Q: An arginine sits on a strand of the target, right after a leucine and an isoleucine. What protein is this, and what is the binder?

A: The target is a glycosyltransferase family 2 protein from Listeria booriae, possibly just one domain of it. The binder is a nanobody, numbered sequentially along its chain rather than by an antibody scheme. All structures and outcomes here come from computation, not measurement.

Q: Then we begin from these sequences.

Target: MENERISIIMPSYNSAKTIERAIQSVLAQTYQNLELLIIDDDSSDETCHIIQKIADERIRLIRLKQNGGSAVARNTGIEVATGRYIAFLDSDDRLASKKISMTARFHDCQ

Starting nanobody: QVQLQESGGGLVQAGGSLRLSCAASGTIDSINQAGWYRQAPGKEREFVATIYRSGSTYYADSVKGRFTISRDNAKNTVYLQMNSLKPEDTAVYYCAVFIGTYTADLYWGQGTQVTVSS

The first round combines S56G in the nanobody's CDR2 with T103I in CDR3. What happens?

A: Predicted affinity falls. Neither the starting design nor this variant has a reliable pose, so contacts cannot explain why. The start remains the running best.

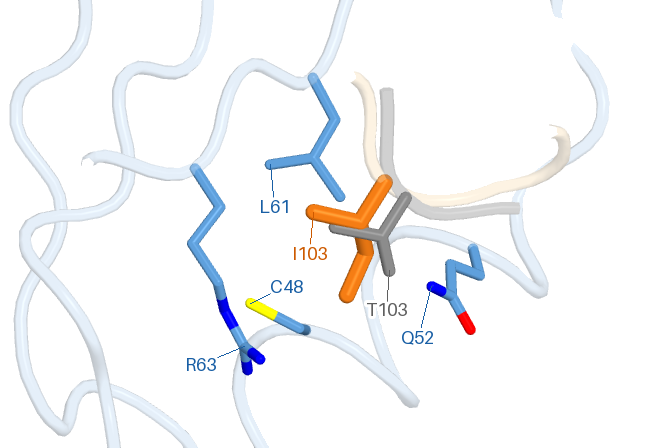
T103I near target C48, Q52, L61 and R63, with the old side chain gray, the new one orange and target residues blue. The close-ups each come from a single predicted structure, whose polar contacts are dashed; some don't hold up in repeat predictions, and the text doesn't count them.

Q: What about S54D in CDR2 with L106I in CDR3?

A: The modelled interaction gets weaker. One mutation adds negative charge and the other reshapes a hydrophobic side chain, but the placement is still too uncertain to assign either a role.

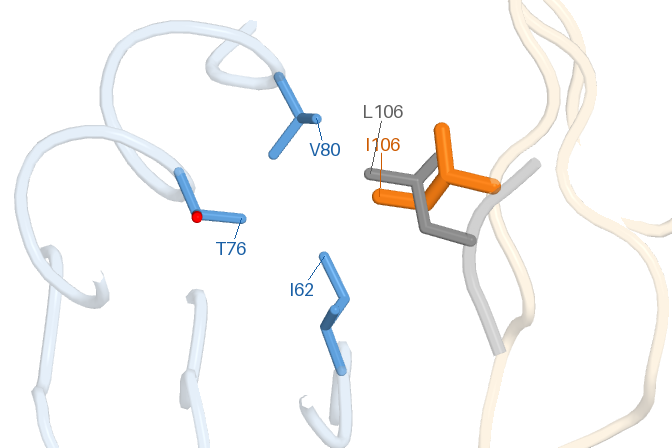
L106I near target I62, T76 and V80.

Q: And Y52F in CDR2 with Y102F in CDR3?

A: This pair is predicted to destabilize the complex. Both rings lose their hydroxyl, and again no dependable pose emerges.

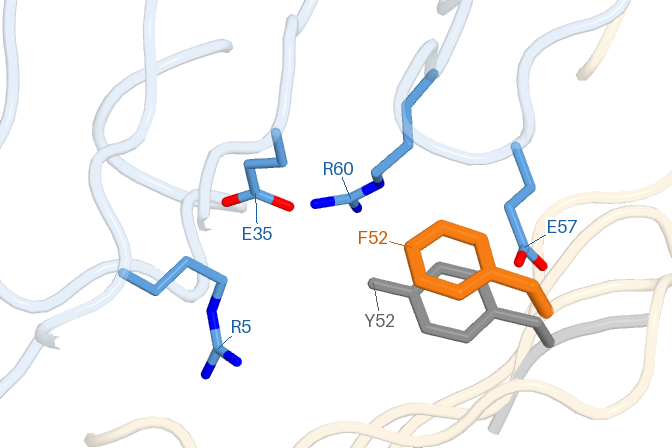
Y52F among target R5, E35, E57 and R60.

Q: How do Y102G and D105G, both in CDR3, fare?

A: Predicted affinity rises, making this the running best. A pose now appears, with G102 grazing target Q52 and G105 making no consistent contact. The glycines may free the loop to fit, though their effects cannot be separated.

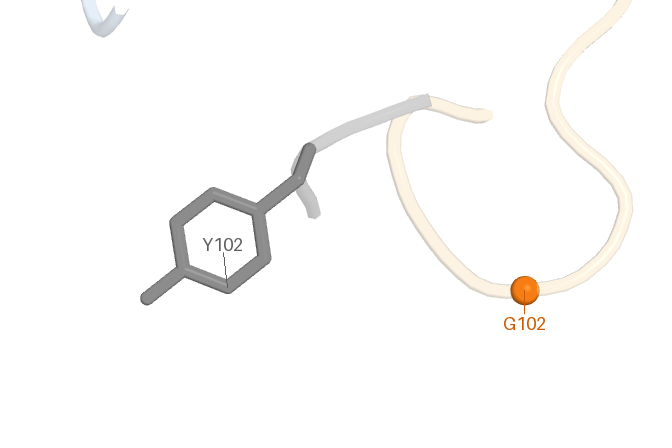
Y102G, with the earlier binder overlaid on the new pose and no target residue near enough to draw.

Q: Next comes T103V with G105D, which restores the original aspartate.

A: The modelled interaction gets much stronger, and both mutations carry forward. Neither position had a consistent contact before. Now V103, with a methyl in place of threonine's hydroxyl, rests against target Q52, L61 and R63, while D105 forms a salt bridge with R63.

Between them, the backbone of binder A104 hydrogen-bonds to the backbone of target L61 and R63, much as neighbouring strands pair. Binder Y58 also settles against target T82. The nanobody gives up contacts from Y52 and S54 to target E57, and from F98 to target R60. The gain plausibly reflects this whole rearrangement.

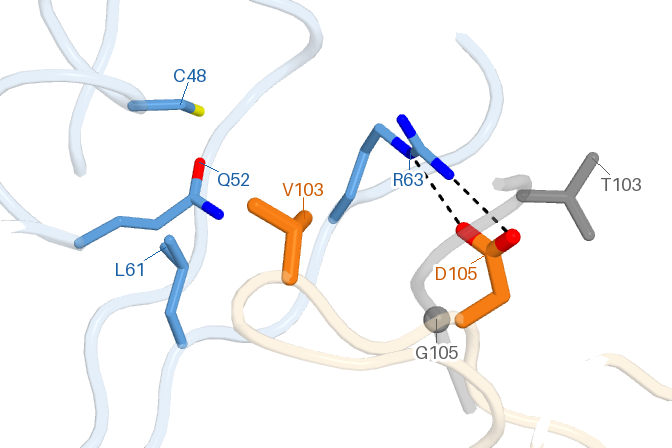
T103V and G105D by target C48, Q52, L61 and R63, with the earlier binder overlaid on the new pose.

Q: What does Y58S do in CDR2?

A: Predicted affinity falls sharply. The tyrosine lies against target R5 and T82, and with serine there is no reliable pose. A side chain so short probably cannot replace the ring's broad surface.

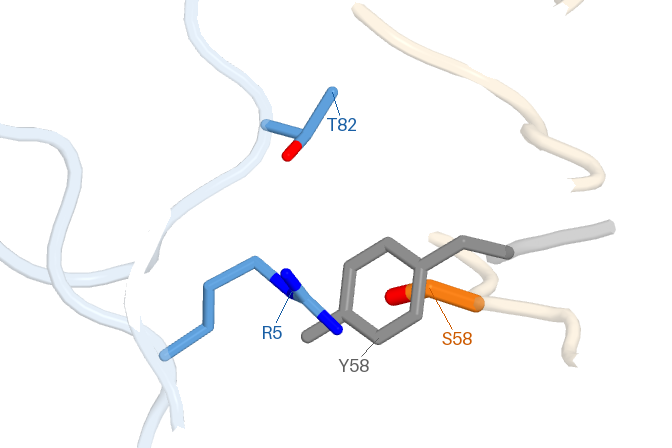
Y58S beside target R5 and T82.

Q: And Y58L together with T50S, also in CDR2?

A: The complex is predicted to be less stable. Leucine keeps the tyrosine's packing against target R5 and T82, but S50 loses the threonine's contact with T82. The cost could come from the missing methyl, the missing ring or both.

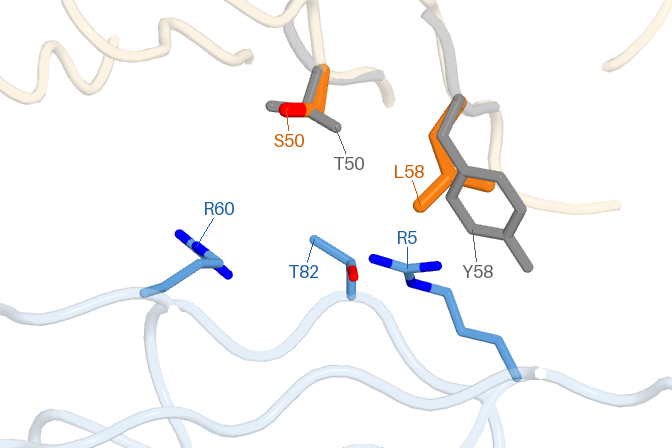
Y58L and T50S near target R5, R60 and T82.

Q: What follows from F98L and A104R in CDR3?

A: The modelled interaction gets far weaker, and the pose becomes uncertain. In the running best, F98 covers hydrophobic target I62 and V80, and A104 pairs with the strand. Leucine may fill that patch poorly, or arginine may be repelled by the strand's own arginines.

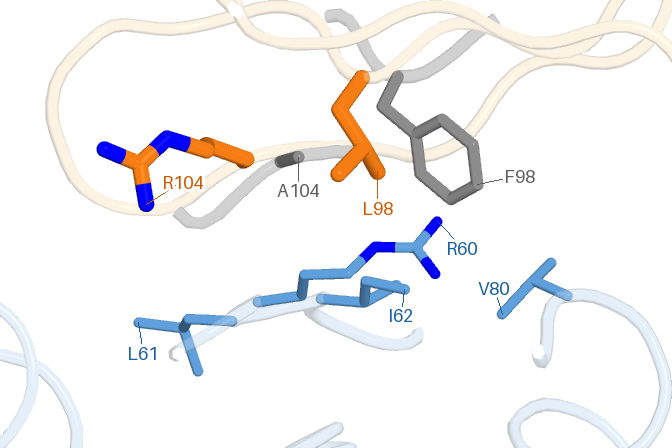
A104R and F98L by target R60, L61, I62 and V80.

Q: How about V103F with Y107W, in the same loop?

A: They are predicted to destabilize the complex greatly, leaving no trustworthy pose. Valine fits against target Q52, L61 and R63, whereas Y107 only brushes target K65. Both replacements are larger, so crowding is possible at either position.

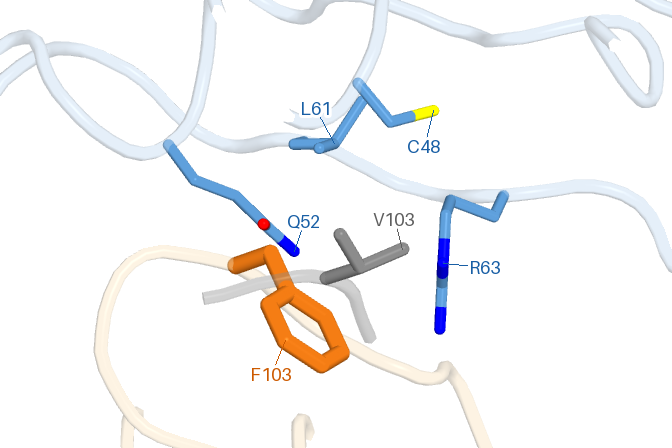
V103F among target C48, Q52, L61 and R63.

Q: What happens with Y58R alone?

A: Predicted affinity falls steeply. Like tyrosine, the arginine lies against target R5 and T82, and it adds a hydrogen bond to the T82 backbone. However, it brings positive charge close to R5. Binder W108 gains contact with target E79, but binder Y52 loses its hydrogen bond to R5 and binder Q33 its packing on target R60.

Repulsion probably outweighs the new contacts. Together with the serine and leucine variants, this suggests that position 58 suits a large, uncharged side chain.

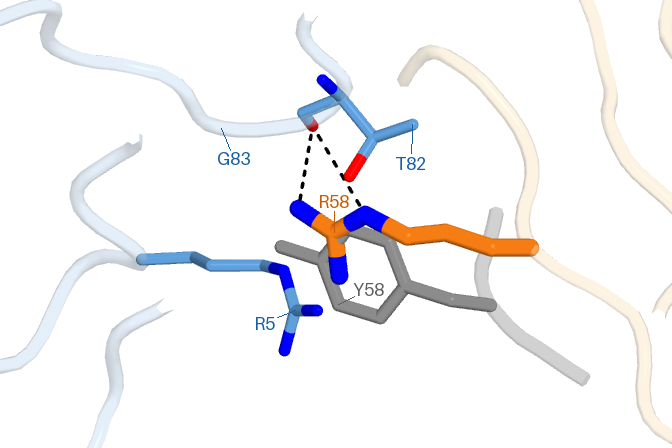
Y58R near target R5, T82 and G83.

Q: And D105Q in CDR3?

A: The modelled interaction weakens greatly. Neutral glutamine cannot make aspartate's salt bridge to target R63, and no reliable pose remains. This single mutation suggests that the charge pair anchors the present arrangement, even though the earlier glycine variant found a pose without it.

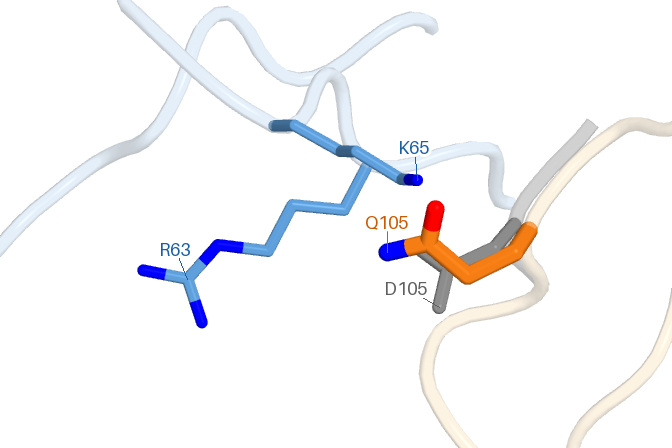
D105Q beside target R63 and K65.

Q: What do Y52R and Y58K do to CDR2?

A: A large drop in affinity is predicted, with no settled pose. Binder Y52 normally hydrogen-bonds to target R5, and Y58 leans on R5 and T82. Replacing both rings with positive side chains probably trades those contacts for repulsion.

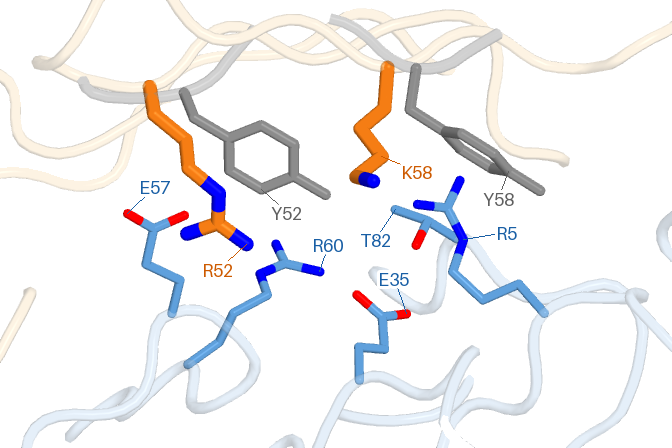
Y52R and Y58K near target R5, E35, E57, R60 and T82.

Q: Now F98L is paired with L106A in CDR3.

A: This is predicted to destabilize the complex severely, and the placement turns uncertain. F98 contacts target I62 and V80, and L106 also rests on V80. Shrinking both likely leaves that hydrophobic patch poorly covered, though neither mutation can be blamed alone.

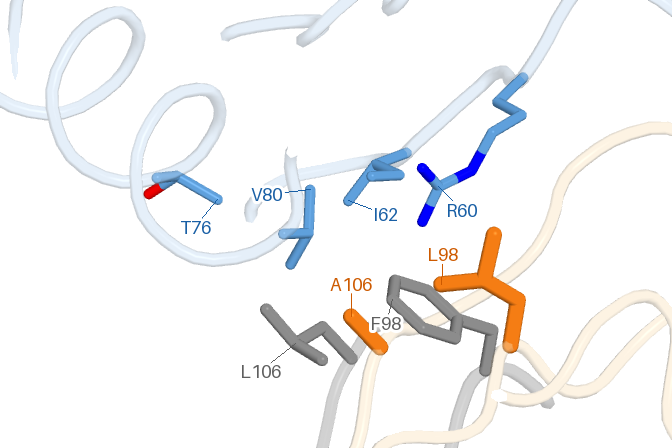
F98L and L106A by target R60, I62, T76 and V80.

Q: What about T101R and A104R, both in CDR3?

A: Predicted affinity falls a long way, and no dependable pose remains. T101 only skims target Q52, while A104 supplies the backbone pairing with target L61 and R63. Added positive charge may suit this arginine-bearing strand badly, but A104R again has a partner that could share the cost.

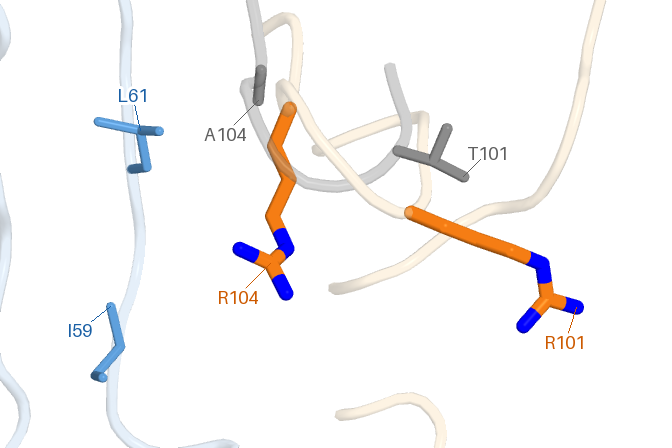
A104R and T101R near target I59 and L61.

Q: And T101A with L106V?

A: The modelled interaction becomes much weaker. Alanine loses the light touch on target Q52, and V106 contacts target I62 where leucine reached V80. Binder W108 also loses V80, and A104 loses its backbone bond to target R63. The shorter branched side chain may seat the loop differently, although T101A could contribute.

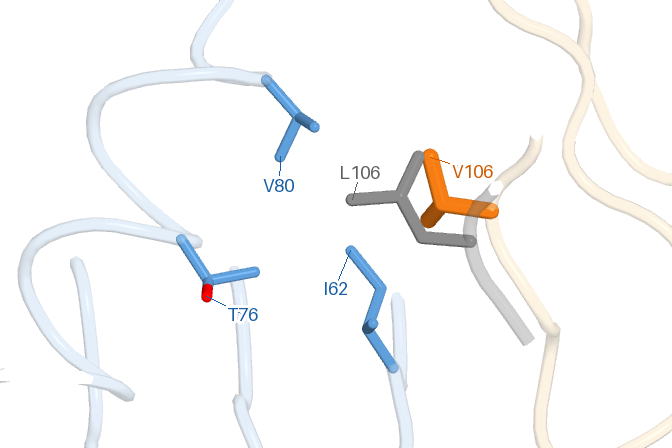
L106V near target I62, T76 and V80.

Q: What does A104L do by itself?

A: It is predicted to stabilize the complex greatly, and becomes the running best. Leucine keeps alanine's backbone hydrogen bonds to target L61 and R63, and binder W108 gains contact with target E79. That small change in contacts does not fully explain the gain. Leucine favors an extended backbone more than alanine does, so it may steady the strand pairing without adding charge.

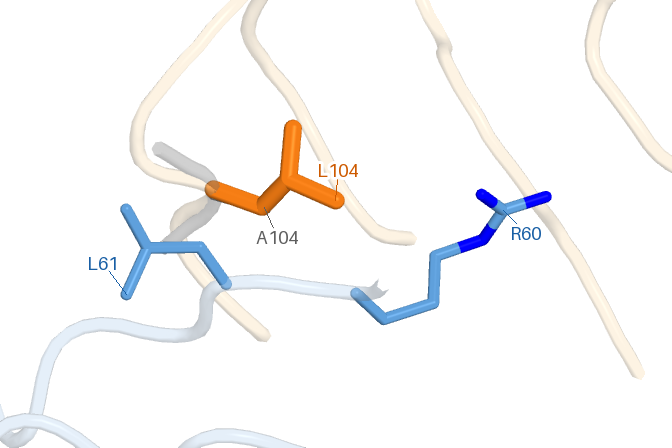
A104L beside target R60 and L61.

Q: On that background, what about V103W?

A: Predicted affinity falls. Valine now sits against target C48, L61 and R63. Tryptophan keeps those and reaches target Q52 too, but binder T50 loses its contact with target T82. The bulky ring may nudge the nanobody out of place, so touching more of the target need not help.

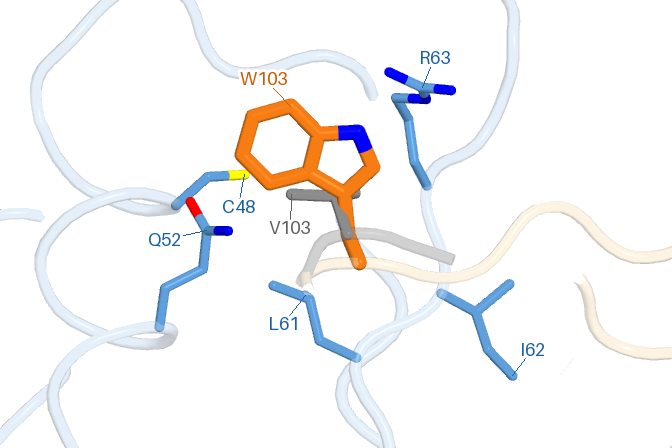
V103W among target C48, Q52, L61, I62 and R63.

Q: How does L106I fare on its own?

A: The modelled interaction gets weaker. In the running best, L106 rests on target V80 and makes a backbone hydrogen bond to target K65. Isoleucine keeps V80 and adds target I62, but that bond disappears, as does the contact between binder V103 and target C48. As with valine here, branching next to the backbone may disturb the loop.

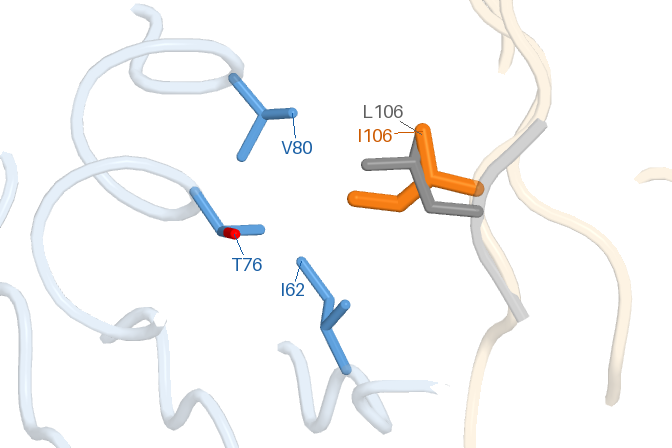
L106I beside target I62, T76 and V80.

Q: And Q33D in CDR1 with L104E in CDR3?

A: Together they are predicted to destabilize the complex substantially. D33 still lies against target R60, with a salt bridge replacing glutamine's hydrogen bond, and E104 keeps the backbone pairing with target L61 and R63. Yet the pose shifts, and binder V103 loses target C48. Losing the hydrophobic leucine may outweigh the new charge pair, but the two mutations are not separated.

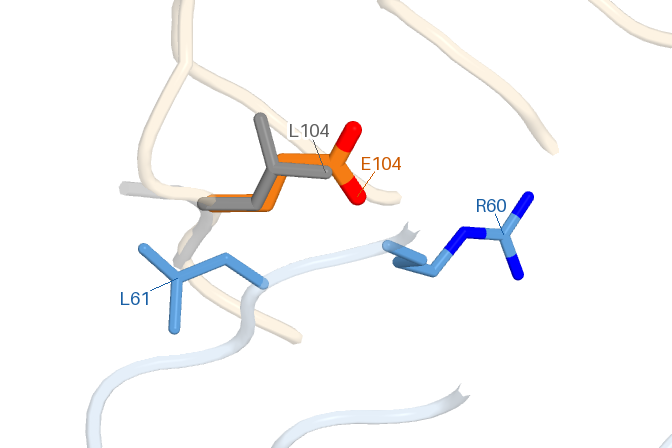
L104E near target R60 and L61.

Q: Which design comes out best overall?

A: The one from the A104L round, which differs from the start by Y102G, T103V and A104L. Its modelled interaction is far stronger than the start's, and its interface is predicted with confidence.

Final nanobody: QVQLQESGGGLVQAGGSLRLSCAASGTIDSINQAGWYRQAPGKEREFVATIYRSGSTYYADSVKGRFTISRDNAKNTVYLQMNSLKPEDTAVYYCAVFIGTGVLDLYWGQGTQVTVSS

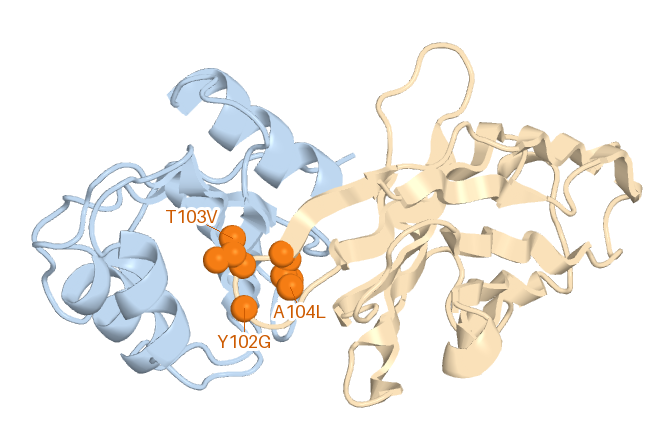
The whole final complex, with the target pale blue, the binder pale orange and side chains that differ from the start as orange spheres.

Q: So what does this target want from a binder?

A: The predictions favor a CDR3 that pairs its backbone with target L61 and R63. In that loop they favor compact, hydrophobic valine at 103, uncharged leucine at 104, and aspartate at 105 to meet R63. Glycine at 102 accompanies these, though its effect is never isolated.

They also favor hydrophobic cover over target I62 and V80, supplied by binder F98 and L106, with framework Y37 and W108 joining at V80. Around target R5 and T82, the preferred binder residues are neutral Y52, Y58 and T50, while binder Q33 hydrogen-bonds to target R60.

The predictions argue against positive charge near target R5, a small side chain at binder 58, large rings at 103, loss of the charge at 105, and shorter or beta-branched residues at 106. Charged residues at 104 also fare badly, although each comes with a second mutation.